Biochemist: The target is a DUF2007 domain-containing protein from Pseudomonadota.

Target sequence: MSDEGRDAKLQAAKLLRDAGFKYLAANLEHGSLSALSKDEPFFLLCGRDRLAPTAIKAWIEAARISNVPDHKLESAHETIEAIEGWPGDRHYPD

Starting antibody Fv: VH: QVQLVESGGGVVQPGRSLRLSCAASGFSFEYRGLHWVRQAPGKGLEWVAVIYFIGGRTYSVDSVKGRFTISRDNSKNTLFLQMNSLRAEDTAVYYCAKFRVNPGFRPARDVWGQGTTVTVSS VL: QSVLTQPPSVSAAPGQKVTISCSGSSSNIDDDDVSWYQQLPGTAPKLLIYDDTNRPSGIPDRFSGSKSGTSTTLGITGLQTGDEADYYCGTMDYSKHRMVFGGGTKLTVL

A model of the two together, with the target as the first chain:
């Protein structure tokens, strides 16, 4: 990732953190978005999505079979715990 | 609630063996990296070893490689540290610990046990 | 080196403020989040600050964390005699599959 791309993400993270979006800021600093290429497509599974834990569990099983590093599996499981513990309203996708 | 409770410490002579246990509760034991951290008398914290899954990858500090083996029994939610060929420098309080891995997440999930004391002396 | 460096001791009077620094290489501080642990005499370490700046539930707001470059700082205001402890910074080094701890800082409240 270029210095300009990293700088842009860090600036955005600072603004978001100051506004109280701590999970999004952390992802831009250290998570998958920090490594995201300029034109790389992605799909977001958010805490409001009742299907998110199910989708992440399926990913964990596929990743385990594919010998993905252990800390990535631990990270995904921790994300399920955070989503299930989030006090916000959860819905099925529209 | 998350709990980690160590046991198995004691006083042993150099060259002997000792097995530490850590009983865990309150979390999904199988998917968590579980660590041993030690603290020699009057000294700081030193990471010793980690295990990620039953039968999974393990890593340890160089000074204990070949002598210490970390393992787990998921059916009993128990972490182990088998310590062979003990030396005076292994004298420490041994803690088991679970550390959080995702940045930005709330609440924090780091948990330490109370520790078990290992003394290696002639 | 890849160690985290802390001052060995700090001191201040009750009611005052202290800061404790934690400095490391770019692979430790710039890339990974730092946690702070409090170890009261005769007890296990306890999580005090995570992700450089966040407090777990139950930690008073007189404990704070901040980060600048390769350095992370723990701040303690309104010092109490019960704050006398050893304080450690730590981070997960995923490339070496281990936790890395600072050498620890002894806080004395005089």
């Amino acid at each position: 990732m270029s210095d300009e791309g990293r700088d842009a993400k860090l600036q955005a993270a600072k603004l978001l953190r100051d506004a109280g979006f701590k999970y999004l800021a952390a992802n831009l600093e250290h998570g998958s978005l920090s490594a995201l290429s300029k034109d790389e497509p992605f799909f977001l599974l958010c805490g409001r999505d009742r299907l998110a834990p199910t989708a992440i569990k399926a990913w964990i099983e596929a990743a385990r079979i594919s010998n993905v590093p252990d800390h990535k599996l631990e990270s995904a499981h921790e994300t399920i715990e955070a989503i299930e513990g989030w006090p916000g309203d959860r819905h099925y996708p529209d | 609630q998350v709990q980690l409770v160590e046991s198995g410490g004691g006083v042993v002579q150099p060259g002997r063996s000792l097995r530490l246990s850590c009983a865990a509760s309150g979390f999904s034991f199988e998917y968590r990296g579980l660590h041993w951290v030690r603290q020699a008398p009057g000294k700081g914290l030193e990471w010793v070893a980690v295990i990620y899954f039953i039968g999974g990858r393990t890593y340890s500090v160089d000074s204990v490689k070949g002598r210490f083996t970390i393992s787990r029994d998921n059916s009993k939610n128990t972490l182990f540290l088998q310590m062979n060929s003990l030396r005076a420098e292994d004298t420490a309080v041994y803690y088991c610990a679970k550390f959080r891995v995702n940045p930005g997440f709330r609440p924090a999930r780091d948990v330490w046990g109370q520790g078990t004391t290992v003394t290696v002396s002639s | 080196q890849s160690v985290l460096t802390q001052p060995p001791s700090v001191s201040a009077a009750p009611g005052q403020k202290v800061t404790i620094s934690c400095s490391g290489s770019s692979s430790n501080i710039d890339d990974d989040d730092v946690s702070w642990y409090q170890q009261l005499p005769g007890t296990a370490p306890k999580l005090l600050i995570y992700d450089d700046t966040n407090r777990p539930s139950g930690i008073p707001d007189r404990f704070s964390g901040s980060k600048s470059g390769t350095s992370t700082t723990l701040g303690i205001t309104g010092l109490q005699t019960g704050d006398e402890a050893d304080y450690y910074c730590g981070t997960m080094d995923y490339s070496k599959h281990r936790m890395v701890f600072g050498g620890g800082t002894k806080l004395t409240v005089l």

Structural biologist: The structures here are modeled, so every effect on binding is a prediction rather than a measurement.

Biochemist: Numbering each chain sequentially, what does heavy R32S+F53A+R106K do?

Structural biologist: Predicted affinity is about the same, so the start remains the parent sequence. Heavy S32 gives up salt bridges to target E74 and E78, and heavy A53 loses contact with target L73. Heavy K106 rests against target Y23, replacing a backbone hydrogen bond. A new salt bridge from heavy K98 to target E78 may offset the losses.

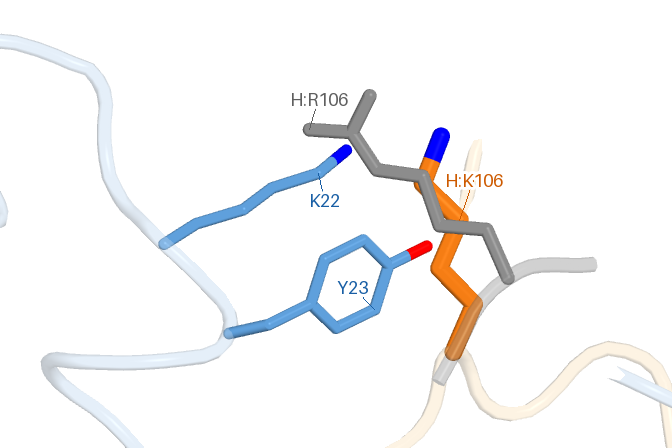
Heavy R106K beside target K22 and Y23, with the old side chain gray, the new one orange and target residues blue. Here and below, any dashes link polar atoms that lie close in one sampled model; the text counts only contacts that most of the models share.

Biochemist: What about heavy P103L+F105L, in CDR-H3?

Structural biologist: Predicted binding hardly changes, and neither edit is kept. In the parent sequence, heavy P103 lies against target H30, and heavy F105 against target E78, T79 and A82. The candidate cannot be placed reliably, so whether the leucines fill those roles is unknown.

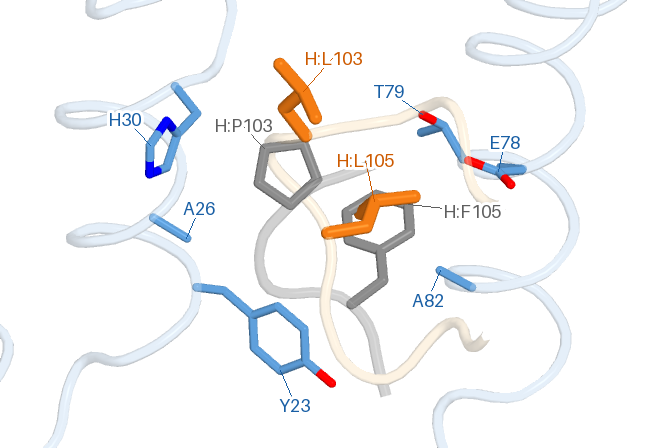
Heavy P103L+F105L with target Y23, H30, E78, T79 and A82.

Biochemist: How does heavy G33Y+Y52W fare?

Structural biologist: Predicted affinity falls, and the parent sequence stays. Heavy G33 hydrogen-bonds through its backbone to target E74, while heavy Y52 sits against target D70. Larger rings may crowd this close approach, though the candidate's pose is too uncertain to tell.

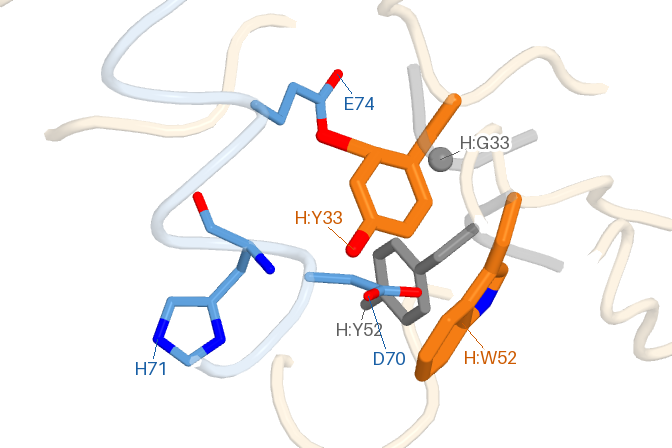
Heavy G33Y+Y52W near target D70, H71 and E74.

Biochemist: And heavy R57N+G104I?

Structural biologist: Predicted binding is stronger, making this the parent sequence. Heavy G104 only grazes the target, whereas isoleucine nestles against target Y23, A26, N27 and G31. In CDR-H2, heavy N57 trades a salt bridge with target D70 for a hydrogen bond and close packing. Burying the isoleucine is a plausible source of the gain, but neither edit appears alone.

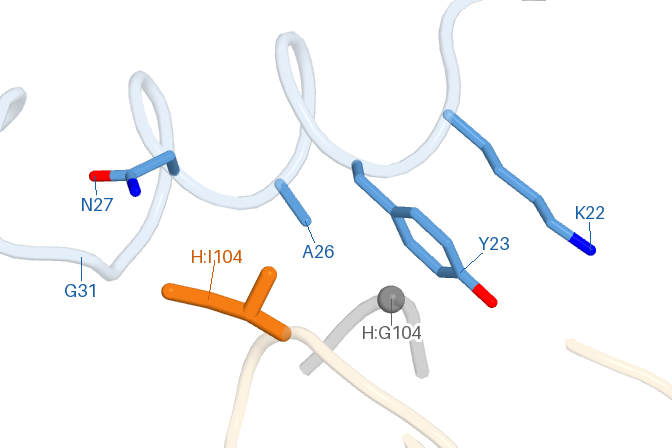
Heavy G104I among target K22, Y23, A26, N27 and G31.

Biochemist: What happens with heavy R32S+F105Y+R106K?

Structural biologist: Predicted affinity rises, and all three edits carry forward. Heavy Y105 keeps the ring contacts with target Y23, T79 and A82 while adding a hydroxyl. Heavy S32 loses salt bridges to target E74, E78 and E81, but heavy K98 gains one to E78. Heavy 106 has no lasting contact before or after. These contacts do not readily explain the improvement.

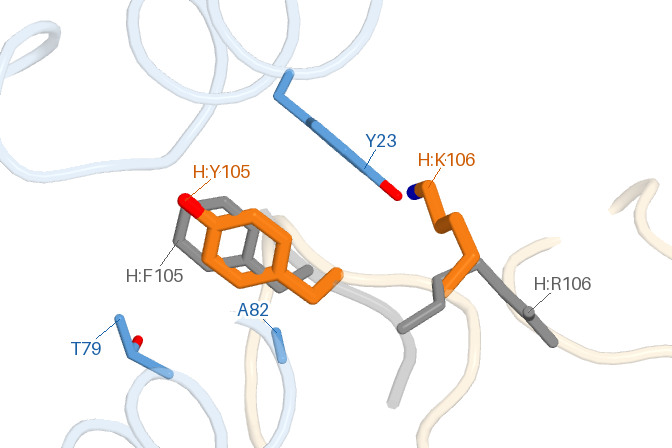
Heavy F105Y+R106K with target Y23, T79 and A82.

Biochemist: What comes of heavy R100N+I104G+Y105F?

Structural biologist: Predicted binding is far weaker, so the parent sequence stands. Heavy R100 only brushes target E78, but glycine at heavy 104 removes the side chain that meets target Y23, A26, N27 and G31. That loss may matter most, although heavy 105 also loses its hydroxyl and the candidate has no dependable pose.

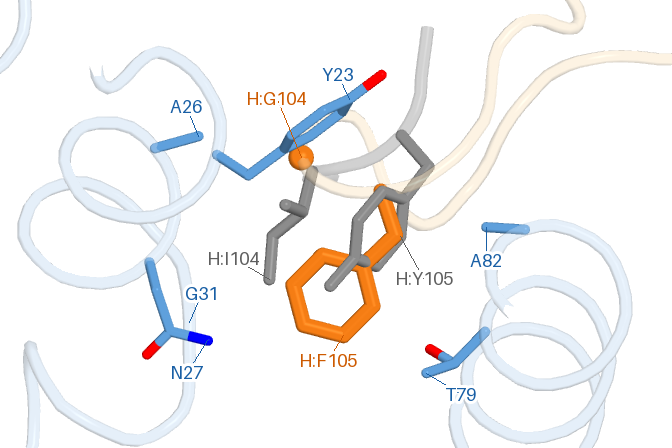
Heavy I104G+Y105F with target Y23, A26, N27, G31, T79 and A82.

Biochemist: And heavy Y59Q+Y105F?

Structural biologist: This pair is expected to hurt and is dropped. Heavy Q59 loses the tyrosine's faint contact with target D70, while heavy F105 still meets target Y23, T79 and A82. Such small contact changes leave the cause unclear.

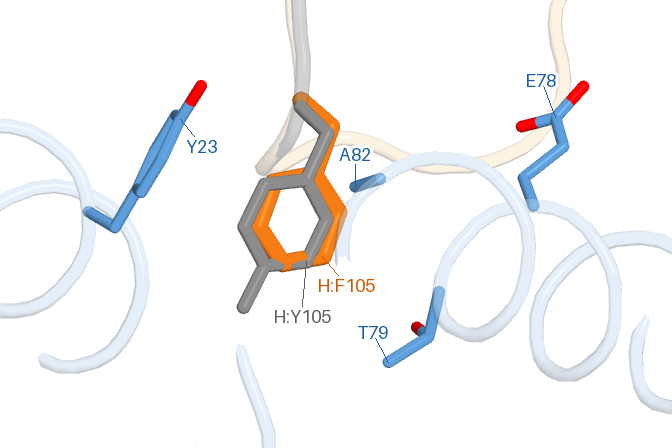
Heavy Y105F beside target Y23, E78, T79 and A82.

Biochemist: What does heavy G33D+F53L do?

Structural biologist: Predicted affinity falls sharply, leaving the parent sequence in place. There, the heavy G33 backbone bonds to target E74, and heavy F53 covers target I60 and L73. Aspartate could bring both crowding and charge repulsion near E74. Both candidates that replace this glycine lose ground, but each has another edit and an uncertain pose.

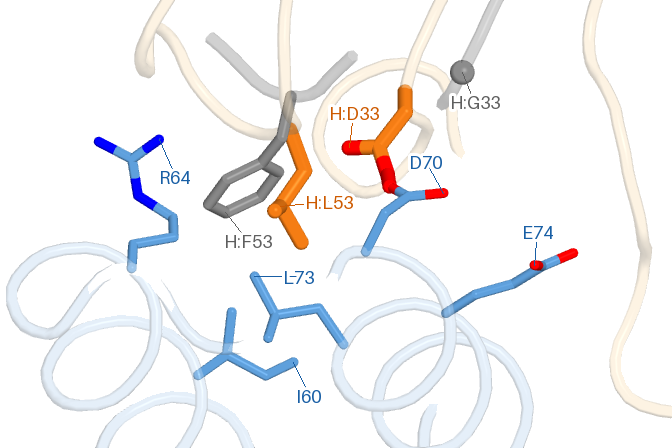
Heavy G33D+F53L with target I60, R64, D70, L73 and E74.

Biochemist: How about heavy Y52R+N102Y+Y105F?

Structural biologist: Predicted binding is much weaker, and nothing is kept. Heavy N102 hydrogen-bonds to target S75 and T79, a network that a bulky tyrosine probably cannot reproduce. The candidate also replaces the heavy Y52 ring against target D70 and removes the heavy Y105 hydroxyl. With its placement unresolved, no single edit can be blamed.

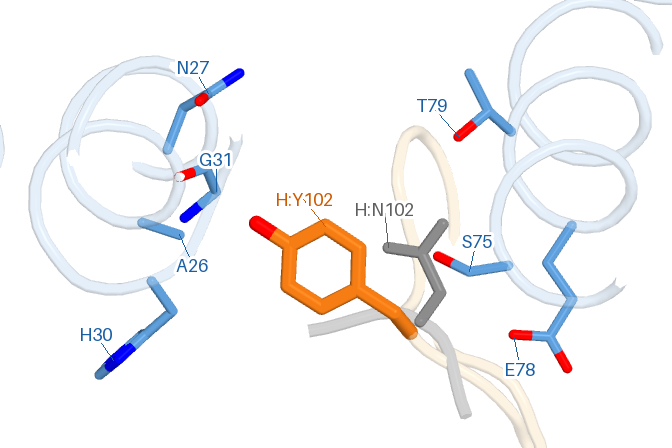
Heavy N102Y, laid onto the parent sequence's pose, near target H30, S75, E78 and T79.

Biochemist: What happens with heavy S32K + light Y94D?

Structural biologist: Predicted affinity is higher, and both edits join the parent sequence. Heavy S32 scarcely reaches target E74, whereas lysine forms a salt bridge with target E81. In CDR-L3, light Y94 simply leans on target H71; aspartate hydrogen-bonds to it, touches target P69 and forms a salt bridge with target K72. Each new charge meets an opposite one, so either or both may contribute. Elsewhere, heavy Y52 and V101 gain contact with target H71 and heavy I54 with target I60, while heavy N102 loses its backbone bond to target E78.

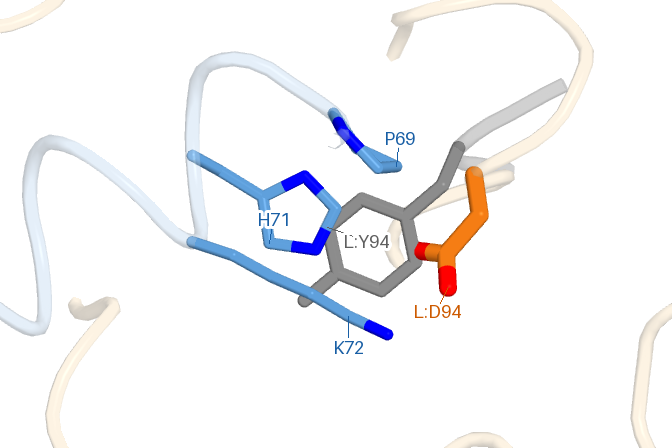
Light Y94D with target P69, H71 and K72, the old binder laid onto the new pose.

Biochemist: And heavy G55T+Y105F + light N54D?

Structural biologist: The combination is expected to hurt, so it is set aside. Heavy G55 only skims target R64, while threonine presses against R64 and hydrogen-bonds to target D70. However, light D54 loses the hydrogen bond to target H30, and heavy K106 leaves target E78. Heavy F105 keeps its neighbors. The losses may outweigh the additions.

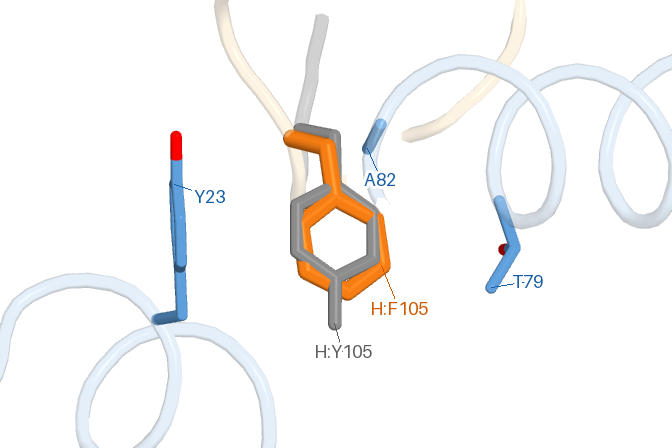
Heavy Y105F with target Y23, T79 and A82.

Biochemist: What about heavy G55T + light H97N?

Structural biologist: Predicted affinity is lower, and the parent sequence is unchanged. Heavy T55 again engages target R64 and D70, and light N97 turns a marginal contact into a hydrogen bond with the D70 backbone. Heavy N102 regains its backbone bond to target E78. The cost may lie in heavy V101, which loses contact with target H71 and its backbone bond to target S75, and in heavy K106 leaving E78.

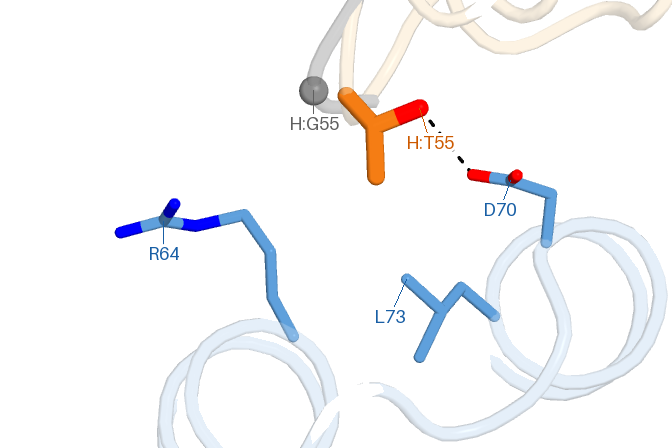
Heavy G55T beside target R64, D70 and L73.

Biochemist: How does heavy S28R+G55T fare?

Structural biologist: Predicted binding is weaker, so neither edit stays. Heavy 28 has no consistent target contact either way. Heavy T55 bonds to target D70, and the same changes at heavy V101 and N102 recur, while heavy K98 loses its salt bridge to target E78. Threonine may gain its local contacts by shifting how CDR-H3 sits.

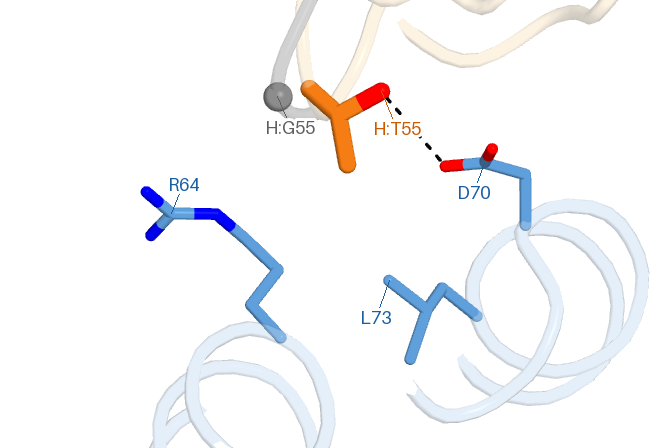
Heavy G55T with target R64, D70 and L73.

Biochemist: What does heavy Y31I+G55Y do?

Structural biologist: Predicted affinity falls steeply, and the candidate is dropped. Heavy I31 loses the tyrosine's contact with target H77, while heavy Y55 reaches target R64 and L73. Heavy I54 exchanges target I60 for E74, heavy V101 leaves target H71, and heavy K106 loses its salt bridge to target E81. Both the missing ring and the added bulk could be responsible.

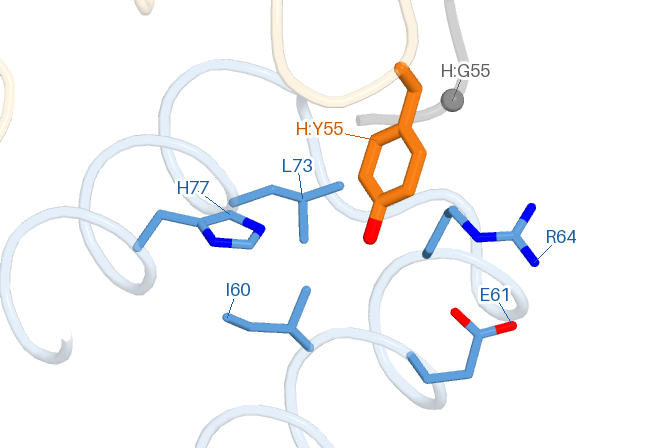
Heavy G55Y among target I60, E61, R64, L73 and H77.

Biochemist: And heavy Y105F + light D94E?

Structural biologist: Predicted binding is far weaker, so the parent sequence holds. Heavy F105 keeps the same partners, and light E94 still bonds to target H71 and K72, though it now rests on H71 instead of target P69. Heavy K98 and K106 both lose their contacts with target E78. The longer acid might displace the interface, but the contacts only partly explain so large an effect.

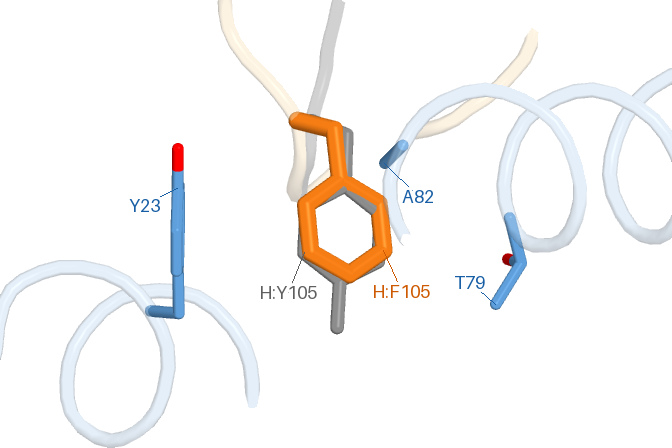
Heavy Y105F near target Y23, T79 and A82.

Biochemist: Which design is best overall?

Structural biologist: The one carrying heavy R32K+R57N+G104I+F105Y+R106K + light Y94D. Its predicted affinity is far higher than the start's, with moderate confidence in the modeled interface.

Final sequence: VH: QVQLVESGGGVVQPGRSLRLSCAASGFSFEYKGLHWVRQAPGKGLEWVAVIYFIGGNTYSVDSVKGRFTISRDNSKNTLFLQMNSLRAEDTAVYYCAKFRVNPIYKPARDVWGQGTTVTVSS VL: QSVLTQPPSVSAAPGQKVTISCSGSSSNIDDDDVSWYQQLPGTAPKLLIYDDTNRPSGIPDRFSGSKSGTSTTLGITGLQTGDEADYYCGTMDDSKHRMVFGGGTKLTVL

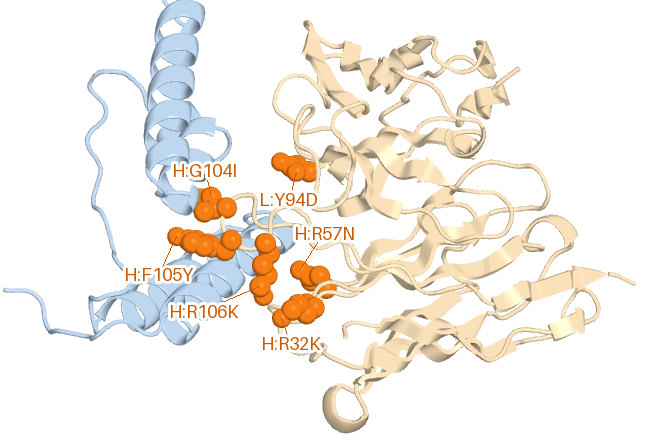
The final complex, with the target pale blue, the binder pale orange and side chains that differ from the start as orange spheres.

Biochemist: So what does this target want from a binder?

Structural biologist: The predictions favor a closely fitted CDR-H3. That means heavy V101 against target H71, E74 and S75, a small polar heavy N102 bonding to target S75 and T79, a hydrophobic heavy I104 beside target Y23 and A26, and tyrosine at heavy 105 against target Y23, T79 and A82.

Around that core, they favor complementary charges: lysines at heavy 32, 98 and 106 facing the target's acidic stretch of E74, E78 and E81, and a short acid at light 94 facing target K72. Heavy Y31 supplies a ring for target H77, heavy Y52, N57 and Y59 surround target D70, and light N54 bonds to target H30.

They disfavor replacing the glycines at heavy 33 and 55, enlarging heavy 102, removing the side chain at heavy 104 or the hydroxyl at heavy 105, and lengthening light 94. Because the edits all come in combinations, each of these preferences is an inference. As heavy 55 suggests, new local contacts may be a poor trade when they disturb the fit of CDR-H3.